# Minibinder variants against urease accessory protein UreF

The target was urease accessory protein UreF from Burkholderiales.

Target sequence: MTPAQYAQLMRLSSPALPVGGFSYSQGLESAVELGIVKNEADAGQWIEETLHTVMTGCDAVIWIVLSRAWRLQDFNVIRQWNQWYYASRETAEARAETTQMGISLINLIGALQWASGNEYTLLTKLDAPCFPTVHACAVAALKLPEEAGVTALLFAWVENQVMAAIRTIPLGQTAGQRLLSALIPQLDLAVRAAQNMASQTPPAIRTLAPQYAVVAARHESQFSRLFRS

Starting binder sequence: MTEEQKKIFAEFLEDDRELRAKNPDELWELIEDYLKNEKNRKKLDEYYKKLKEAGVTESELKTLVEVAVVMFRLAYRKEQ

Structure prediction before any mutation:
């Protein structure tokens, strides 16, 4: 990567980017409230487990599929996987978060003219543009490598989880830096695993919740209905 | 969360020891087998009703299920 490409990657990962941050904790804040996560070590284990399950097995895999589709301008694949990702969000809050972030990033892409006319037109015509879909477009439009882009996505999520731990346990800033130092090497494993899963035919997806919802729906219980909408 | 809500969720976690003892990498197949038993379905529906009556929203319930799954995976790894 060139120095300009490194700067653009840092820009996309910056908390100053006007797209909002990951505000939905994906269970960490609830785990703290319930006394399950009590200290730095517990937070590290929680974030690492969630990184290698949900973020790697779903978000990163789908991001890579989307990134490859943008580079090929395969707009049907982009629409299909955006719709799948949207539907896979388990709560109204998670769906609102990803589309709010996506719309904000579309506006930025438009204002800065990062994408081609055809790409931008597709972005504005998506019914519910999810953040990974739009982020993958930005990375491709800026000529950034796939590996760099998915790493930036996962790092932003990890940083958000560490910040949530700092706020809620609470932890000191140095403890947060120790968490980042422990988690950063895990990104090598996560990116490689996600690339392998994305290369399968069909792409392999793992989540904590959508497979449960499919299994539970076969047995028609009130509990199972949590995951059907 | 209220203390009542936390208590109900803690009771749910204790009652599902059967799931906690299993390999979490196969969790979804195990949940399918678990839910084939009508008694197990009824038990989960009772906890669902208790949490809803205690004021837990649909969104919060989905988050609590995710918490339970991650907690079971961490507990299994520690025992290996």
């Amino acid at each position: 990567m060139t120095p300009a490409q490194y700067a653009q990657l840092m820009r996309l990962s910056s908390p100053a980017l006007p797209v909002g941050g990951f505000s939905y904790s994906q269970g960490l804040e609830s785990a703290v409230e319930l006394g399950i996560v009590k200290n730095e070590a517990d937070a590290g284990q929680w974030i690492e487990e969630t990184l290698h399950t949900v973020m790697t097995g779903c978000d990163a895999v789908i991001w890579i599929v989307l990134s490859r589709a943008w580079r090929l301008q395969d707009f049907n694949v982009i629409r299909q996987w955006n719709q799948w990702y949207y539907a896979s969000r388990e709560t109204a809050e998670a769906r609102a978060e990803t589309t709010q972030m996506g719309i904000s990033l579309i506006n930025l892409i438009g204002a800065l003219q990062w994408a081609s006319g055809n790409e931008y037109t597709l972005l504005t015509k998506l019914d519910a543009p999810c953040f990974p879909t739009v982020h993958a477009c930005a990375v491709a439009a800026l000529k950034l490598p796939e590996e760099a882009g998915v790493t930036a996505l996962l790092f932003a999520w990890v940083e958000n989880q560490v910040m949530a731990a700092i706020r809620t346990i609470p932890l000191g800033q140095t403890a947060g830096q120790r968490l980042l130092s422990a988690l950063i090497p895990q990104l090598d494993l996560a990116v490689r695993a996600a690339q392998n899963m994305a290369s399968q035919t069909p792409p392999a997806i793992r989540t904590l919740a959508p497979q449960y919802a499919v299994v539970a729906a076969r047995h028609e219980s009130q509990f199972s209905r949590l995951f059907r909408s | 969360m209220t203390e009542e809500q936390k208590k109900i969720f803690a009771e749910f976690l204790e009652d599902d020891r059967e799931l906690r003892a299993k390999n979490p990498d196969e969790l979804w197949e195990l949940i399918e087998d678990y839910l084939k038993n009508e008694k197990n379905r009824k038990k989960l529906d009772e906890y669902y009703k208790k949490l809803k009556e205690a004021g837990v929203t649909e969104s919060e319930l989905k988050t609590l299920v995710e918490v339970a799954v991650v907690m079971f995976r961490l507990a299994y790894r520690k025992e290996q």

Every structure and outcome described here was predicted by computer, and none was measured in an experiment.

## Round 1: V67F

Val67, on the binder's fourth helix, sat against the target's Gly27, Ala31 and Trp46 and was replaced with phenylalanine. The replacement was predicted to destabilize the complex severely, and the starting design remained the template, the best design so far and the basis for the next round. The variant could not be placed reliably on UreF, possibly because the space beside target Gly27 was too shallow for a ring.

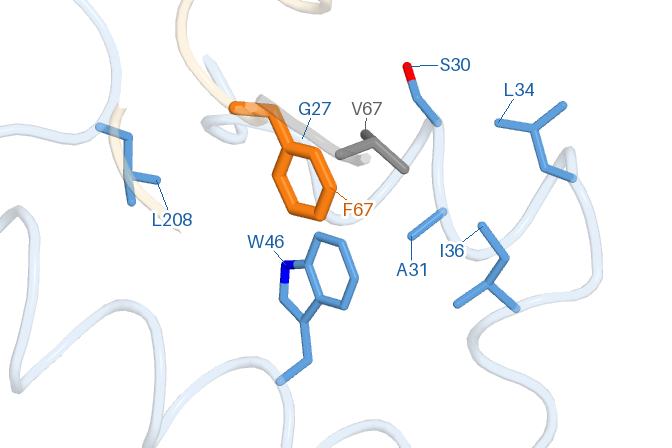
V67F laid onto the template's pose, with the old side chain in gray, the new one in orange and target residues, including Gly27, Ala31 and Trp46, in blue. Each close-up shows one of several predicted models, with close polar atoms joined by dashes; only those that persist from model to model count as bonds in the text.

## Round 2: K6R

Arginine replaced Lys6 in the binder's first helix, which had touched target Glu33 and Leu34 and hydrogen-bonded to the Glu33 backbone. The variant scored below the template and was dropped. Its position on the target was uncertain. Since the positive charge was preserved, the shape of the side chain probably mattered.

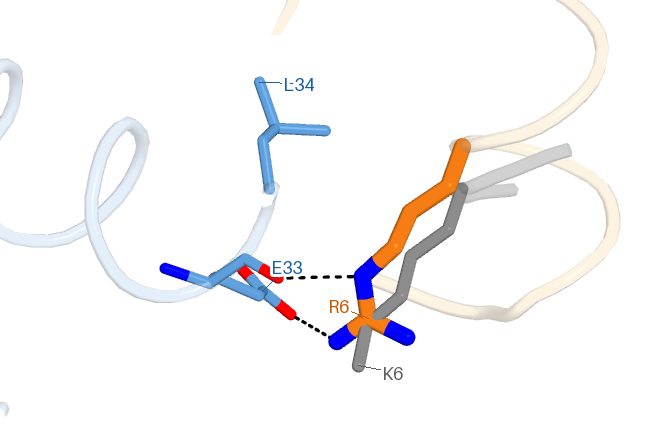
K6R beside target Glu33 and Leu34.

## Round 3: M1R and L35V

Binder Met1, which lay against target Glu33 and Leu34 and made a backbone hydrogen bond to Glu33, became arginine. Leu35 in the binder's second helix, in contact with target Ala216 and His219, became valine. Computed binding went down sharply, and neither replacement was kept. No dependable bound structure emerged. Both changes may have cost nonpolar contact, but their effects could not be separated.

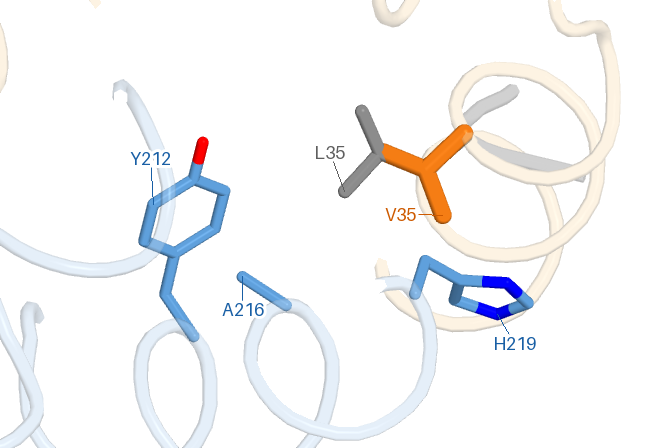
L35V laid onto the template's pose, near target Tyr212, Ala216 and His219.

## Round 4: I31F

Ile31, a second-helix binder residue resting on target Tyr212, was changed to phenylalanine. Computed binding was essentially unchanged, so the template stayed. The ring kept Tyr212 and also reached target Val215 and Phe223, while binder Glu32, Arg41 and Tyr48 lost their respective contacts with target Val215, His219 and Leu226. The gains and losses may have cancelled.

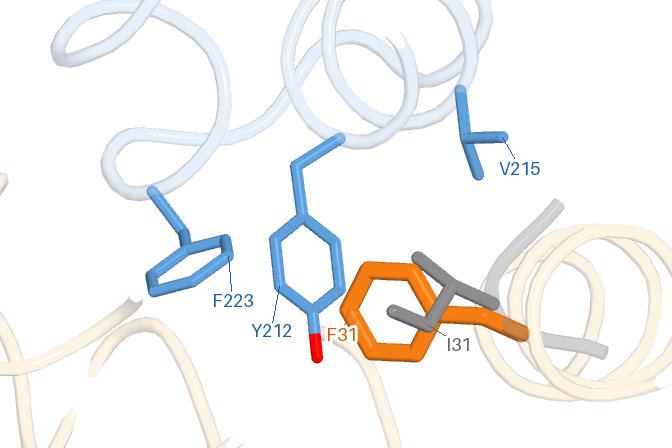
I31F with target Tyr212, Val215 and Phe223.

## Round 5: V67A

Alanine took the place of binder Val67, next to target Gly27, Ala31 and Trp46. This variant was expected to be a much weaker binder, and valine was retained. The prediction gave no clear binding arrangement. With both a larger and a smaller side chain faring badly, the site appeared to need a close fit, which alanine probably left unfilled.

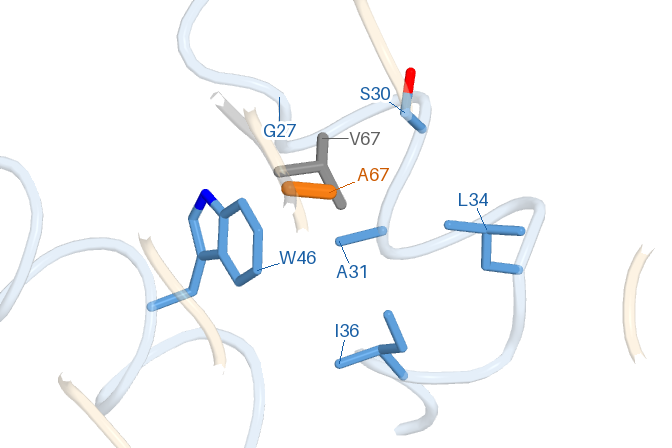
V67A among target Gly27, Ala31 and Trp46.

## Round 6: R77I

Arg77, near the end of the binder's fourth helix, formed a salt bridge with target Glu49 and was replaced with isoleucine. The change was predicted to destabilize the complex and was not kept. New contacts could not be assigned, but isoleucine cannot pair with a carboxylate, so losing the salt bridge was a likely cause.

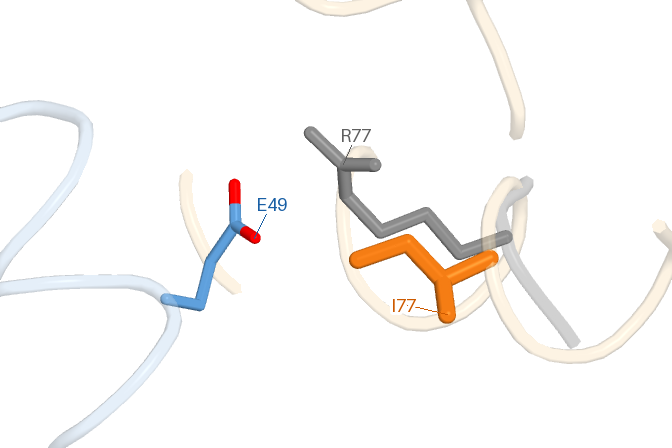
R77I next to target Glu49.

## Round 7: D45L

Leucine replaced Asp45 in the binder's third helix. The aspartate had touched target Ser221 and Gln222 and hydrogen-bonded to the backbone of Gln222 and Phe223. The variant scored far below the template and was set aside. It had no well-defined position on UreF. Leucine resembles aspartate in shape but has no side-chain acceptor, which may have left the target's backbone groups without a partner.

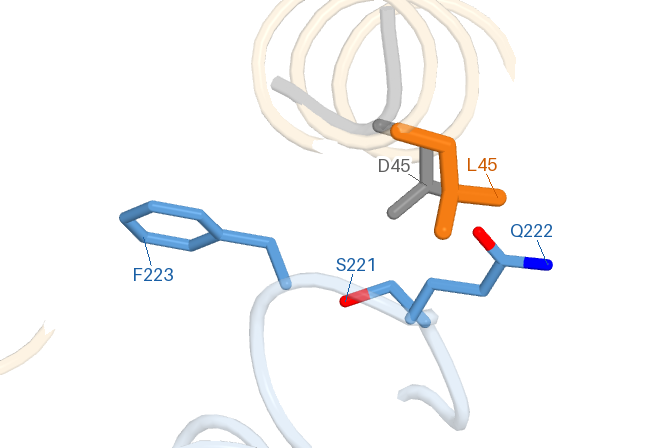
D45L laid onto the template's pose, with target Ser221, Gln222 and Phe223.

## Round 8: M71Y

On the binder's fourth helix, Met71 leaned on target Ile36 and was exchanged for tyrosine. Computed binding went up, and this variant became the template. Tyr71 touched the same target residue, so the contacts alone did not explain the gain. A rigid ring may have covered Ile36 better than the flexible methionine had.

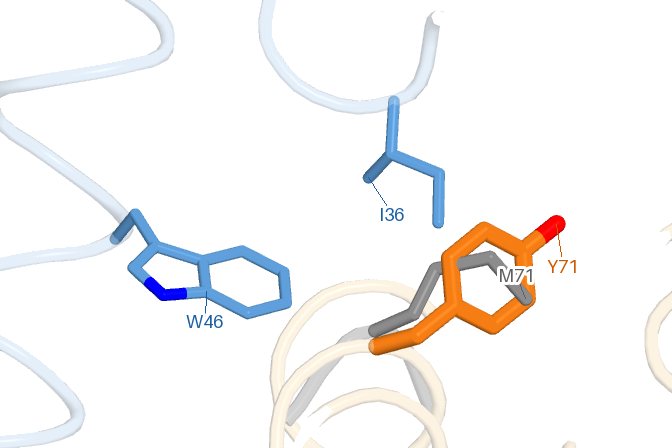
M71Y with target Ile36 and Trp46.

## Round 9: K6R and Y71D

Binder Lys6, which in this template touched target Glu33 and Leu34, became arginine, and binder Tyr71, against target Ile36, became aspartate. Together they were predicted to destabilize the complex greatly, and the template was unchanged. No trustworthy placement was found. A negative charge beside nonpolar Ile36 was plausibly costly, although K6R had been unfavorable alone and could have contributed.

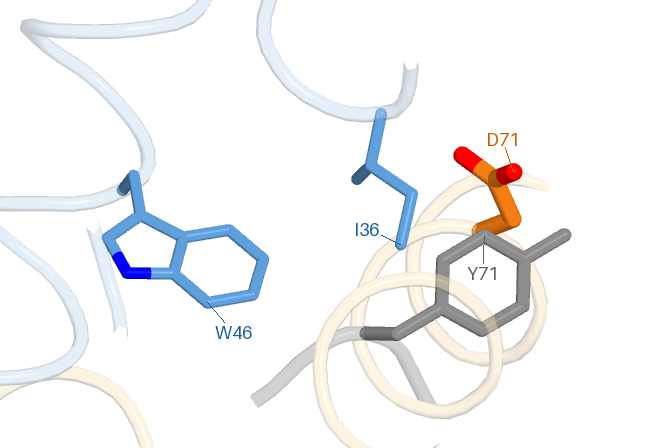
Y71D laid onto the template's pose, beside target Ile36 and Trp46.

## Round 10: W28K

Trp28 of the binder's second helix, then lying against target Gln211 and Val214, was replaced with lysine. A far weaker binder was expected from this change, so tryptophan stayed. The bound arrangement was too uncertain to interpret. A slender, charged chain presumably could not stand in for the broad surface of the indole ring.

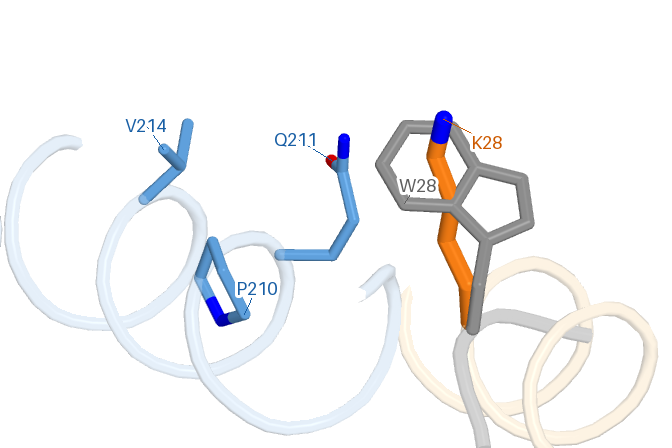
W28K near target Pro210, Gln211 and Val214.

## Round 11: D33N and K62S

Binder Asp33, in the second helix and without a lasting target contact, became asparagine. Binder Lys62, in the fourth helix, became serine; it had touched target Thr91 and Leu226 and hydrogen-bonded to target Ser229 and the Leu226 backbone. The pair was predicted to stabilize the complex greatly, and both replacements entered the template.

Asn33 still had no lasting partner, and Ser62 only grazed target Glu90, Thr91 and Leu226. The binder shifted: its Pro24 met target His52 and Thr53, and its Lys6 regained the hydrogen bond to the target Glu33 backbone. Binder Glu32 lost its salt bridge to target Arg218, and binder Asp45 left target Gln222. Removing the long lysine may have let the binder settle differently, but neither replacement was tested alone.

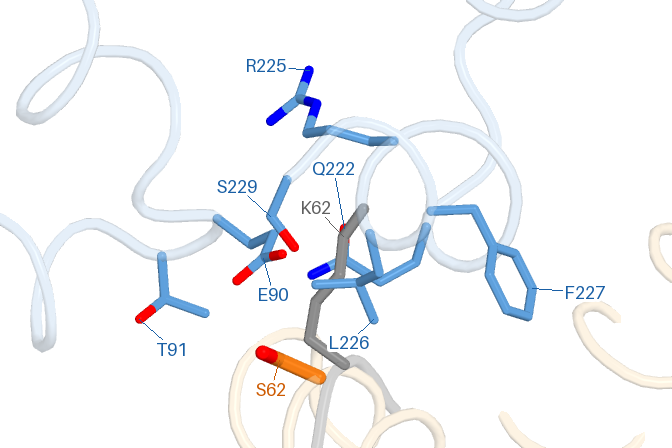
K62S with target residues including Glu90, Thr91, Leu226 and Ser229.

## Round 12: K6N and R41F

Asparagine replaced binder Lys6, which touched target Glu33 and Leu34 and bonded to the Glu33 backbone. Phenylalanine replaced binder Arg41, a third-helix residue that by now had no persistent target contact. The result scored far below the template and was discarded.

Asn6 touched only Leu34, while Phe41 met target Val215 and Arg218. The binder moved toward target Gln211, Tyr212 and Val214, and its Met1 and Pro24 lost contacts. Asparagine may have been too short to reach the Glu33 backbone, or the new ring may have drawn the binder out of place.

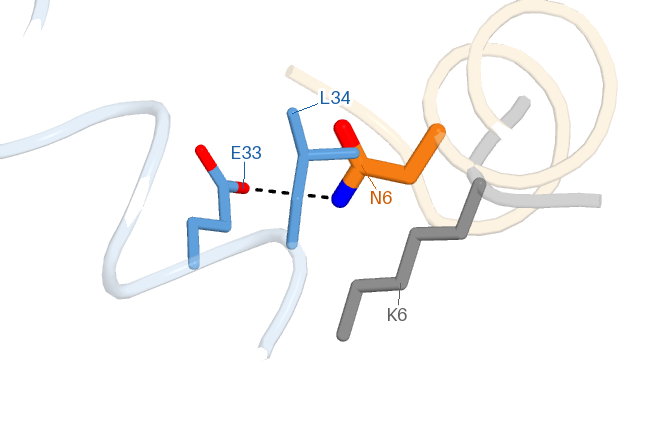
K6N beside target Glu33 and Leu34.

## Round 13: K6R

Binder Lys6, with its hydrogen bond to the target Glu33 backbone and its contacts with Glu33 and Leu34, was changed to arginine on the current template. Computed binding went down, and lysine was kept. Arg6 still touched Leu34 but exchanged the backbone bond for a salt bridge with Glu33. Lysine seemed to fit this spot better, although that bond was probably not the whole reason, since the M71Y template had scored above the start without it.

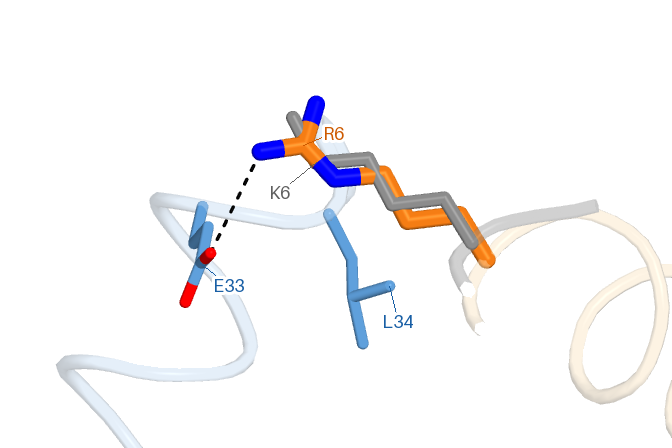
K6R with target Glu33 and Leu34.

## Round 14: R73Y

Arg73 on the binder's fourth helix lay along target Glu49 and formed a salt bridge with it. Its replacement with tyrosine was predicted to be strongly destabilizing and was not carried forward. Tyr73 touched target Glu49 and Thr53, but the binder shifted, its Lys6 losing the backbone bond and its Pro24 leaving target His52 and Thr53. As with R77I, the result suggested that Glu49 needed positively charged partners.

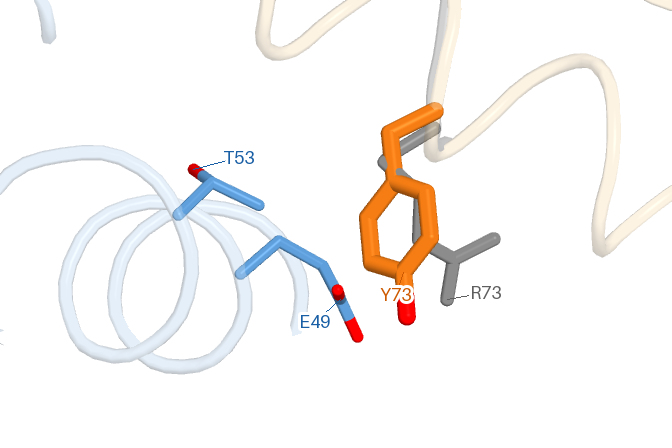
R73Y near target Glu49 and Thr53.

## Round 15: M1F and L61F

Phenylalanine replaced both binder Met1, which contacted target Glu33 and Leu34, and binder Leu61, a fourth-helix residue that only brushed target Leu226. The variant was expected to be a much weaker binder, and the template stood.

Phe1 kept the methionine's contacts and added target Ser30, while Phe61 met target Val214. The binder changed position, gaining a salt bridge from its Glu58 to target Arg218 but losing the contact of its Pro24 with target His52 and the bond from its Trp28 to the target Thr53 backbone. Either ring could have caused this apparently poor exchange.

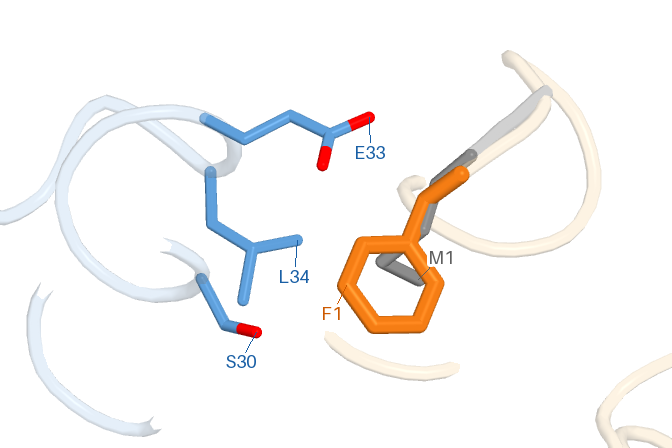
M1F with target Ser30, Glu33 and Leu34.

## Round 16: L74F

Leu74, on the binder's fourth helix, touched target Gln45, Trp46 and Glu49 and was changed to phenylalanine. The variant scored above the template and took its place. Phe74 kept Gln45 and Trp46, gave up Glu49 and reached target Ile36 and Asp42. Binder Tyr71 also met target Trp46, binder Glu66 hydrogen-bonded to target Ser25, and binder Lys78 paired with target Asp42. Binder Pro24 lost target Thr53, and binder Thr63 lost its hydrogen bond to target Gln26. The larger ring probably filled the space around Ile36 and Trp46 more completely.

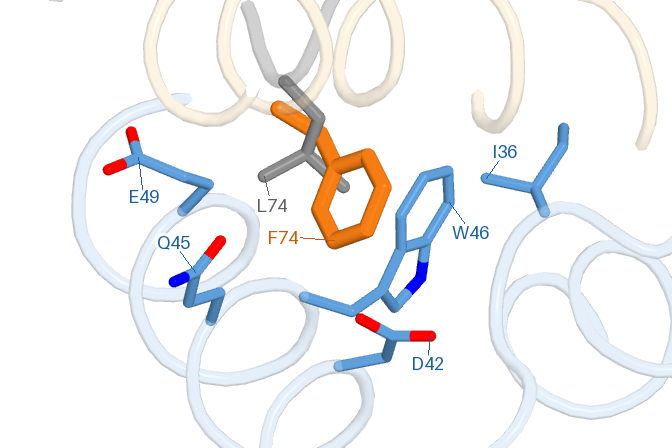
L74F among target Ile36, Asp42, Gln45, Trp46 and Glu49.

## Round 17: Y48M

Methionine replaced Tyr48 of the binder's third helix, which rested on target Phe223. The variant scored about level with the template, which was retained. Met48 made no consistent contact with UreF, suggesting that the tyrosine's contact had contributed little.

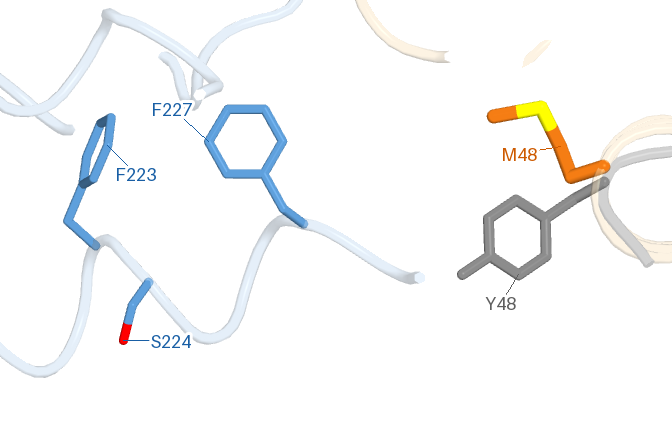
Y48M near target Phe223, Ser224 and Phe227.

## The design with D33N, K62S, M71Y and L74F

The best design overall was the template from round 16, which was expected to be a much stronger binder than the starting design.

Final binder sequence: MTEEQKKIFAEFLEDDRELRAKNPDELWELIENYLKNEKNRKKLDEYYKKLKEAGVTESELSTLVEVAVVYFRFAYRKEQ

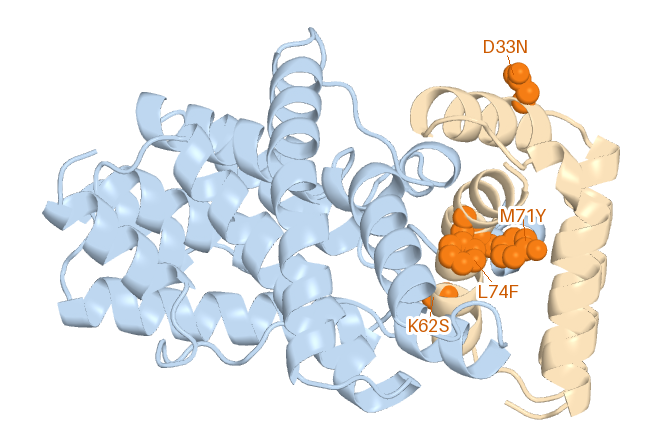
The whole final complex, with the target in pale blue, the binder in pale orange and the side chains that differ from the start as orange spheres.

## What UreF wanted from a binder

The predictions favored a fourth helix that covered the target's Gly27, Ile36 and Trp46 with side chains of well-matched size. Valine suited binder position 67 far better than alanine or phenylalanine, whereas aromatic rings were preferred at positions 71 and 74. Beside this patch, the predictions favored positive charge: binder Arg73 and Arg77 paired with target Glu49, and in the final model Arg77 also reached target Glu48 and binder Lys78 reached target Asp42.

Elsewhere on the binder, they favored lysine at position 6, next to Met1 against target Glu33 and Leu34, and tryptophan over lysine at position 28, which finally lay against target Thr53 and Arg206 to Leu208. A small serine at binder position 62, ultimately hydrogen-bonded to target Glu90, was favored in combination with binder Asn33. Positions 31 and 48 each tolerated the hydrophobic alternative tried.

The predictions argued against removing the arginines facing target Glu49, or putting leucine at binder position 45 while its aspartate bonded to the target backbone. Aspartate at binder position 71 and phenylalanine at 1, 41 or 61 also looked best avoided, although each was tested only alongside another replacement.